Side-chain changes in a nanobody modelled against a DUF4332 protein

The target is a DUF4332 domain-containing protein from Gammaproteobacteria.

Target sequence: MYLFVQSINARTRLDAAEGKNLAHLARECFFNHQPLTLDFVNVGQVSQAFCQALLCPLTNEFGADFLSQWLQLKNLSAEVNGVMRSALGELDDYFAGLERAQAQATDQEIVSLNSLWLIKARELCRDKPLCARYILGITDQDLRQAIGRLSLEDIEHIAQSGWLCFAPRMPNHLFTQLNTKQRNGIDVLLTLSGSE

Starting nanobody, numbered sequentially along its chain: QVQLVESGGGLVRPGGSLRLSCAASGSIRRFPLMGWYRQAPGKQRELVARIFSGGVTDYADSVKGRFTISRDNAKNAVYLQMNSLKPEDTAVYYCNAVLGPRPEDEYWGQGTQVTVSS

All structures and binding outcomes here come from computer prediction, and none has been measured.

The first variant mutates the binder's Pro101 to Gly, and predicted binding is greatly reduced. In the starting design, this CDR3 proline rests against the target's Pro35, Gln69 and Trp70. The variant cannot be placed reliably on the target, so its contacts are unknown. Glycine removes both a nonpolar ring and a restraint on the backbone, and either loss could matter. The starting design is kept.

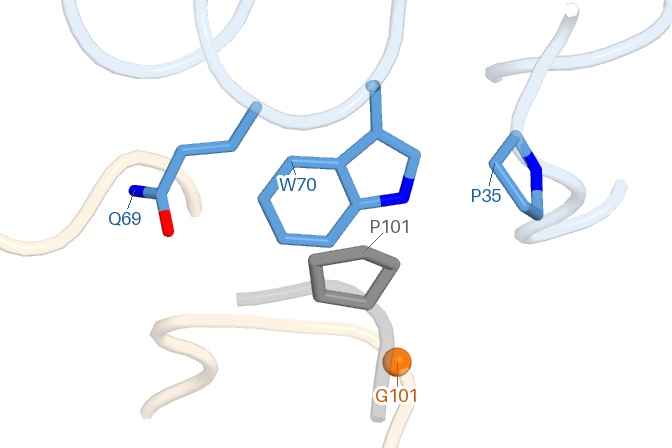
Pro101 to Gly near target Pro35, Gln69 and Trp70, with the old side chain gray, the new one orange and target residues blue. Only one of the repeated predictions is pictured each time, with dashes for its possible hydrogen bonds; the description keeps to bonds found in a majority of the models.

Mutating Leu33 to Trp in CDR1 has a strongly negative predicted effect. The leucine only grazes the target's His33, and the tryptophan variant has no dependable binding pose. A light contact need not mean spare room, and the indole is probably too bulky here. Leu33 stays.

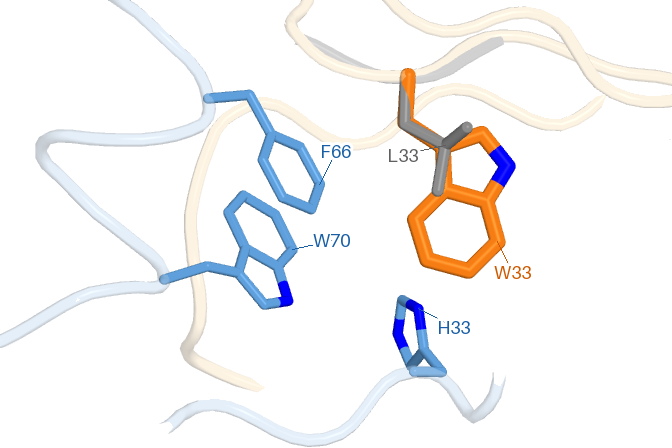
Leu33 to Trp, overlaid on the earlier pose with target His33, Phe66 and Trp70.

A variant with Arg50 to Gln and Val56 to Ala, both in CDR2, scores above the starting design. Gln50 keeps the arginine's hydrogen bond to the backbone of target Phe31, gives up packing against that residue and adds a hydrogen bond to target His33. Ala56, like valine, lies against target Phe31 and Glu61 and shares a backbone hydrogen bond with Glu61, so a methyl group seems sufficient. Packing against target His33 passes from the binder's Val98 to its Leu33. The new polar contact may help, but neither mutation is tested alone. This becomes the best design so far.

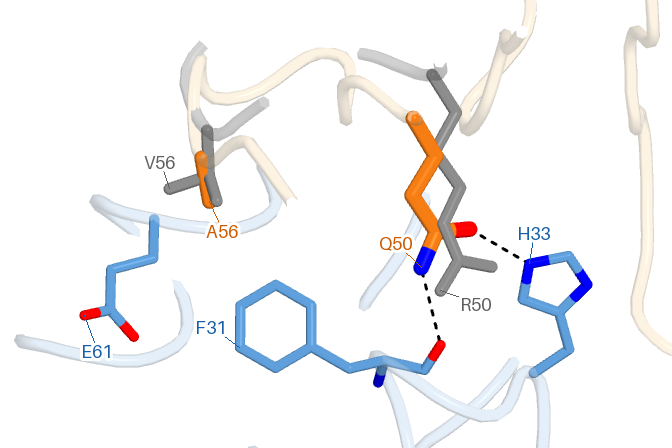
Arg50 to Gln and Val56 to Ala, with target Phe31, His33 and Glu61.

With Pro32 to Met in CDR1, predicted affinity is much lower than for the best design so far. The proline sits against the target's helical Phe66 and Trp70, whereas the methionine variant finds no convincing placement. Methionine is also nonpolar, which suggests that proline's compact shape or stiff backbone is what suits these aromatic rings. Pro32 is retained.

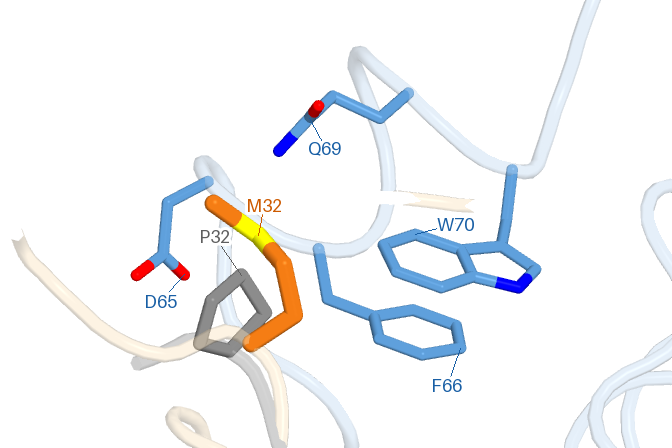
Pro32 to Met, overlaid on the earlier pose with target Asp65, Phe66, Gln69 and Trp70.

Combining Arg29 to Ile, Phe52 to Tyr and Gly54 to Arg is predicted to weaken binding sharply. Beforehand, Arg29 only brushes target Gln69, Phe52 nestles among target Phe30, Phe31, Phe62 and Phe66, and Gly54 makes a backbone hydrogen bond with target Phe62. No trustworthy pose emerges afterwards. An arginine might crowd the close backbone approach at position 54, though the simultaneous changes leave the cause open. None is carried forward.

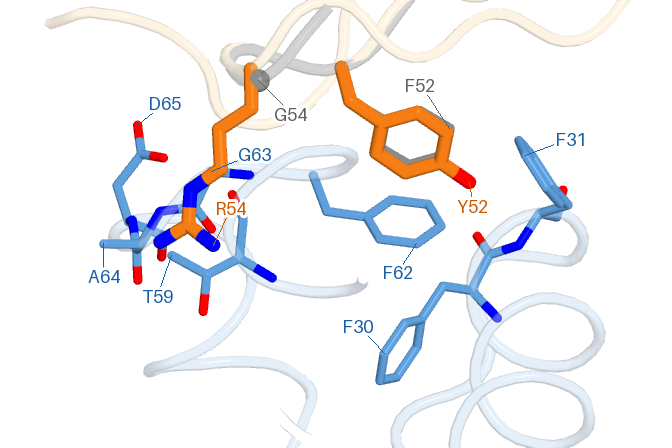
Gly54 to Arg and Phe52 to Tyr, overlaid on the earlier pose with target Phe30, Phe31, Phe62 and Gly63.

The next variant carries Ser53 to Asp, Gly54 to His and Asn96 to His, and it scores far below the best design so far. Ser53 normally hydrogen bonds to the target's Asp65 and Phe62 backbone, Gly54 also bonds to that backbone, and Asn96 in CDR3 hardly reaches target His33. The variant's placement is too uncertain to read. Plausibly, Asp53 is repelled by the target's Asp65, or His54 crowds the neighboring backbone. The mutations are dropped.

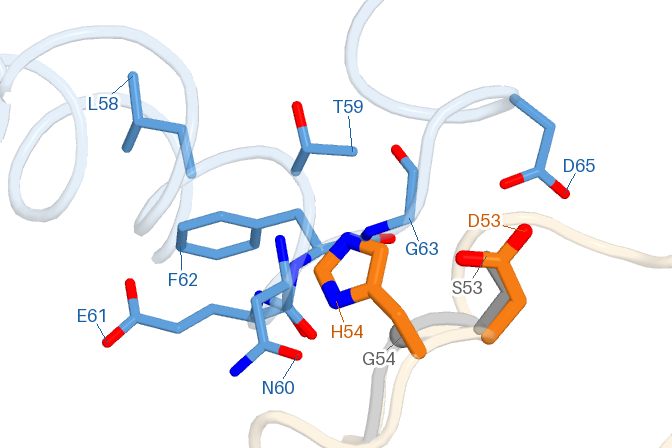
Gly54 to His and Ser53 to Asp, overlaid on the earlier pose with target Glu61, Phe62, Gly63 and Asp65.

When Gly55 is mutated to Thr in CDR2, predicted binding is improved. The glycine forms a backbone hydrogen bond with target Glu61, and threonine extends this bonding to the backbone of target Asn60. Nearby, the binder's Ser53 now reaches the backbone of target Phe62 through its own main chain, and Ala56 gains packing against that phenylalanine. Since the new bonds involve backbone atoms, threonine probably helps by settling the loop into a better shape. This variant is now the best design so far.

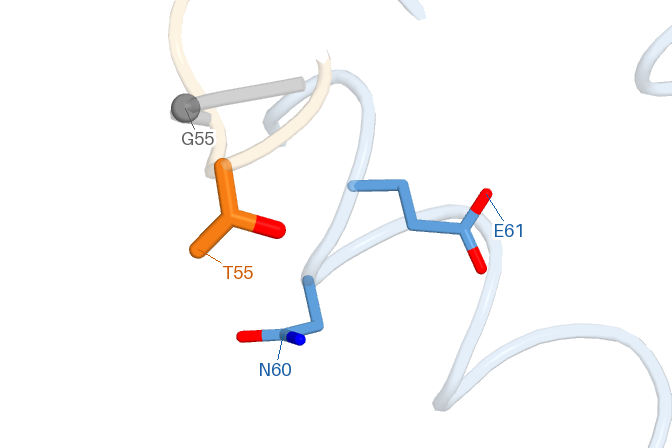
Gly55 to Thr, with target Asn60 and Glu61.

For the binder's Phe31 to Asn, Pro32 to Leu and Pro101 to Trp together, the predicted effect is strongly negative. Its Phe31 has no lasting contact with the target, but Pro32 lies against target Asp65, Phe66 and Trp70, and Pro101 against target Pro35, Gln69 and Trp70. The variant yields no reliable complex. Replacing either proline alone has already scored poorly, so their loss is a likely explanation. The design stays as it was.

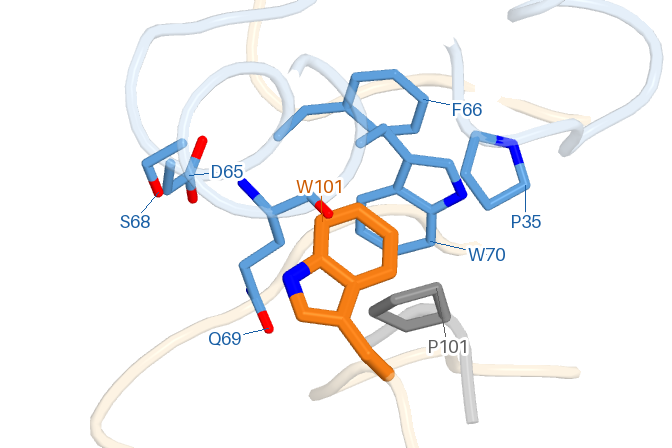
Pro101 to Trp, overlaid on the earlier pose with target Pro35, Gln69 and Trp70.

Arg29 to Lys, Phe52 to Gly and Asp58 to Ser together give a much lower predicted affinity. Arg29 is marginal, only skimming target Gln69. Phe52, however, contacts target Phe31, Phe62 and Phe66, and Asp58 in CDR2 leans on target Phe31. With no credible pose for the variant, the simplest inference is that deleting the ring leaves an aromatic patch uncovered, although the other mutations may contribute. The variant is set aside.

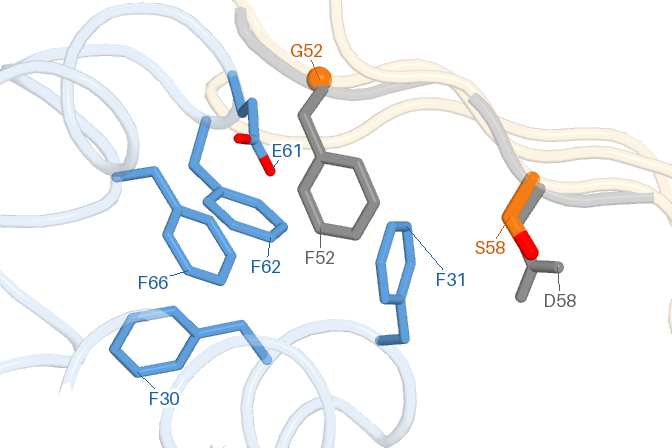
Phe52 to Gly and Asp58 to Ser, overlaid on the earlier pose with target Phe31, Phe62 and Phe66.

Pairing Gly54 to Pro with Ala56 to Ile greatly reduces predicted binding. The original residues make backbone hydrogen bonds with target Phe62 and Glu61, respectively, and Ala56 also fits against target Phe31, Glu61 and Phe62. The variant's position on the target is unresolved. Proline has no amide hydrogen and cannot adopt many of glycine's conformations, so it may distort the loop. Isoleucine is harder to judge, since the similar valine was accommodated earlier. Neither is kept.

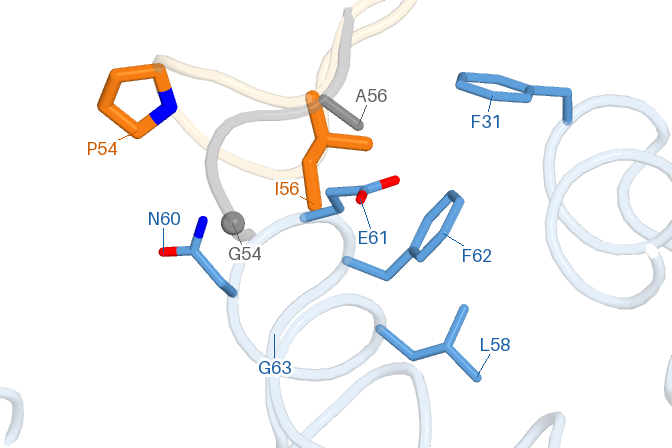
Ala56 to Ile and Gly54 to Pro, overlaid on the earlier pose with target Phe31, Glu61 and Phe62.

Making Gln50 to Arg, Phe52 to Tyr and Leu99 to Arg at once is predicted to strengthen binding. Arg50 keeps the hydrogen bonds to the target's His33 and Phe31 backbone, and Tyr52 covers target Phe31, Phe62 and Phe66 as phenylalanine did. In CDR3, Arg99 preserves a backbone hydrogen bond to target Gln69. The pose shifts, and the binder's Leu33 stops packing against target His33. These contacts do not explain the gain, and no single mutation can be credited. Tyrosine is evidently tolerated at position 52, which points to Arg54 or Ile29 in the earlier variant that contained it. All three mutations enter the best design so far.

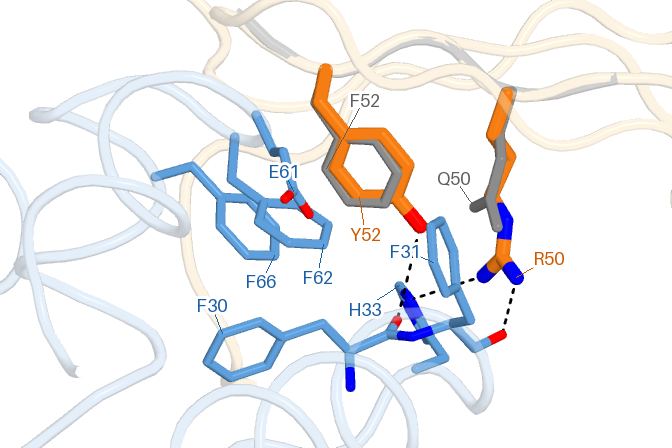
Phe52 to Tyr and Gln50 to Arg, with target Phe31, His33, Phe62 and Phe66.

Tyr52 to Asp, on its own, scores far below that design. The tyrosine ring lies among target Phe31, Phe62 and Phe66, and the aspartate variant has no well-defined pose. A short carboxylate offers little nonpolar surface and is costly to remove from water, so this result supports a need for a ring at this position. Tyr52 remains.

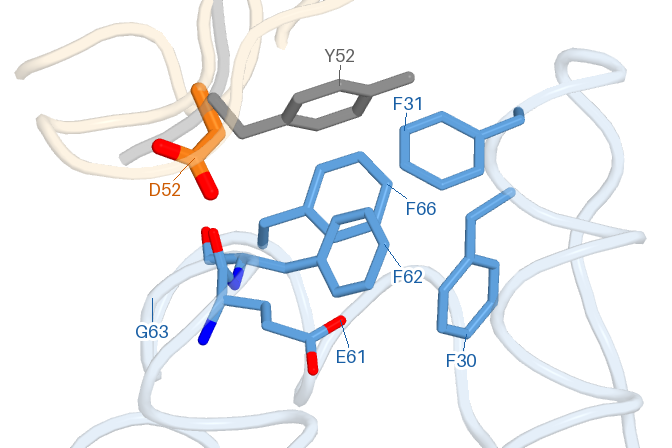
Tyr52 to Asp, overlaid on the earlier pose with target Phe31, Phe62 and Phe66.

With Arg29 to Ser and Gly54 to Ser, the predicted effect is strongly negative. Arg29 has no persistent target contact at this stage, while Gly54 bonds to the backbone of target Phe62. The variant cannot be positioned with confidence. Even a small side chain may be unwelcome at position 54, perhaps because the turn needs glycine's backbone angles, though an indirect role for Arg29 is not excluded. Both mutations are discarded.

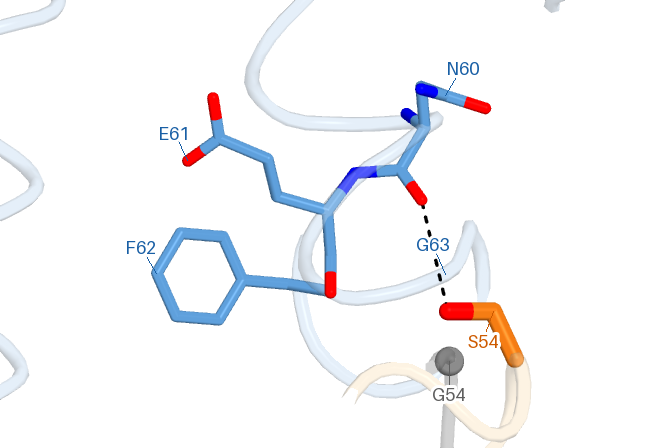
Gly54 to Ser, with target Asn60, Glu61, Phe62 and Gly63.

A variant with Pro32 to Lys and Tyr52 to Leu has a far lower predicted affinity. The proline touches target Asp65, Phe66 and Trp70, and the tyrosine touches target Phe31, Phe62 and Phe66, so both sides of Phe66 contact are disturbed. No dependable pose results. Lysine might have paired with the target's Asp65, and leucine is still hydrophobic, but together they apparently cannot stand in for the rings. The best design so far is unchanged.

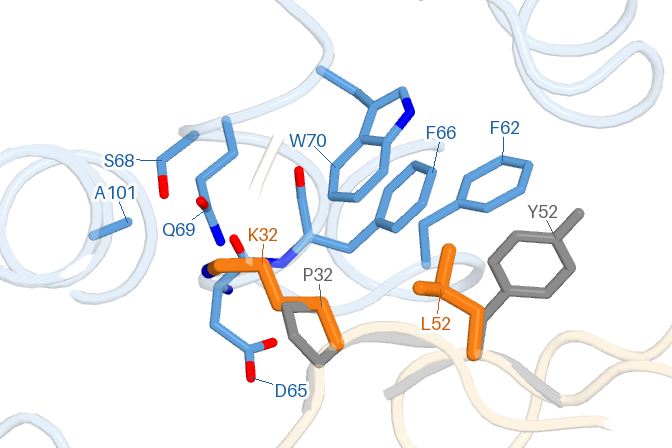
Tyr52 to Leu and Pro32 to Lys, overlaid on the earlier pose with target Phe62, Asp65, Phe66 and Trp70.

Mutating Gly100 to Val and Pro101 to Met in CDR3 is predicted to weaken binding substantially. Gly100 only grazes target Gln69 and Trp70, whereas valine packs against Gln69, and Met101 reaches the same target Pro35, Gln69 and Trp70 as proline. Yet the pose moves: the binder's Pro32 loses target Trp70, and its Ser53 loses the hydrogen bond to target Asp65. Extra bulk in one loop seems to cost contacts in the others. The pair is not retained.

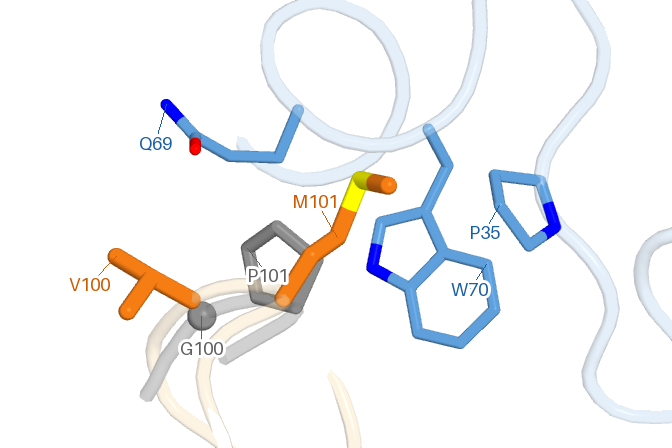
Pro101 to Met and Gly100 to Val, with target Pro35, Gln69 and Trp70.

Predicted binding is greatly reduced by Tyr52 to Leu, Gly54 to Arg and Arg102 to Glu in combination. Arg102 in CDR3 has no stable target contact, but the other mutations remove the ring beside target Phe31, Phe62 and Phe66 and the glycine bonded to the Phe62 backbone. The variant has no reliable placement. The CDR2 changes are the likelier causes, as each has appeared in another poorly scoring variant. None is adopted.

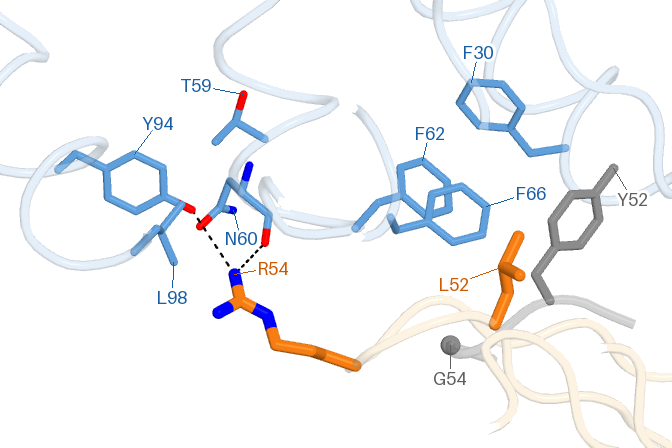
Tyr52 to Leu and Gly54 to Arg, with target Phe30, Phe62 and Phe66.

Pro32 to Met, now made in the current background, scores far below the best design so far. This time a pose is obtained. Methionine keeps contact with target Phe66 and reaches Gln69, but loses proline's packing against target Asp65 and Trp70. The binder shifts, breaking the hydrogen bonds from Arg50 to target His33 and from the Arg99 backbone to target Gln69. Proline thus appears to help seat the whole interface, and it stays.

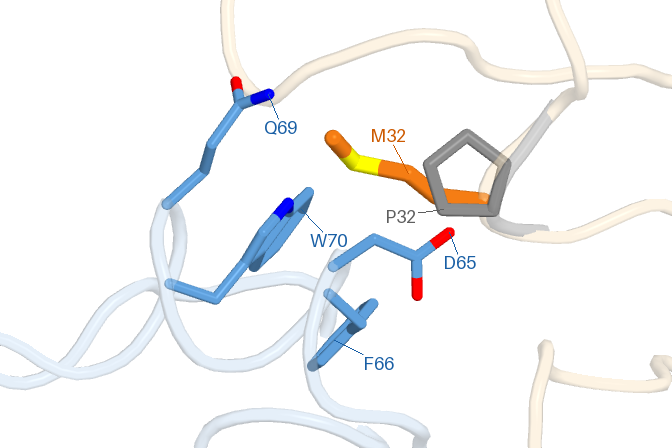
Pro32 to Met, with target Asp65, Phe66, Gln69 and Trp70.

For Pro101 to Glu, predicted affinity is much lower. Proline's packing against target Pro35, Gln69 and Trp70 gives way to a variant with no convincing pose. A flexible, charged side chain probably suits these rings poorly, and together with the glycine result this suggests that both shape and stiffness count. Pro101 is kept.

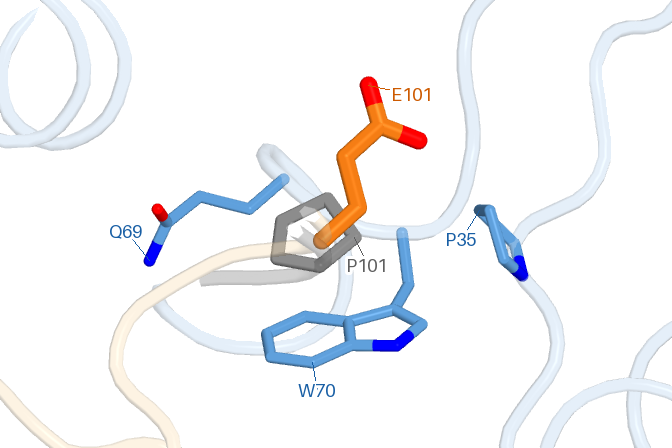
Pro101 to Glu, overlaid on the earlier pose with target Pro35, Gln69 and Trp70.

The best design overall differs from the start by Phe52 to Tyr, Gly55 to Thr, Val56 to Ala and Leu99 to Arg, with position 50 returned to arginine. Its predicted binding is greatly improved over the starting design, although the modelled interface is only moderately confident.

Final nanobody: QVQLVESGGGLVRPGGSLRLSCAASGSIRRFPLMGWYRQAPGKQRELVARIYSGTATDYADSVKGRFTISRDNAKNAVYLQMNSLKPEDTAVYYCNAVRGPRPEDEYWGQGTQVTVSS

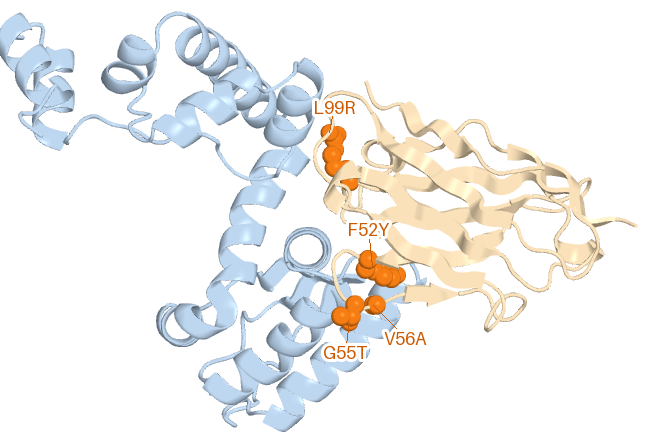
The whole final complex, with the target pale blue, the binder pale orange and side chains that differ from the start as orange spheres.

Against this target, the predictions favor compact rings on its aromatic helical surface. The binder's Pro32 and Pro101 both meet target Trp70, and every variant replacing either scores far lower. Position 52 favors Phe or Tyr against target Phe31, Phe62 and Phe66.

The predictions also favor a CDR2 backbone that closely follows target Asn60 to Phe62. That means Ser53, which also bonds to target Asp65, then Gly54, Thr55 and a small nonpolar residue such as Ala56. The case for Ser53 and Gly54 is less direct, because they change only alongside other residues. Arg or Gln at position 50 can hydrogen bond to the target's His33 and Phe31 backbone, while position 99 works through its backbone with either Leu or Arg.

The predictions argue against losing either proline, removing the aromatic ring at 52, placing tryptophan at 33 and, more tentatively, adding an acid at 53 or any side chain at 54.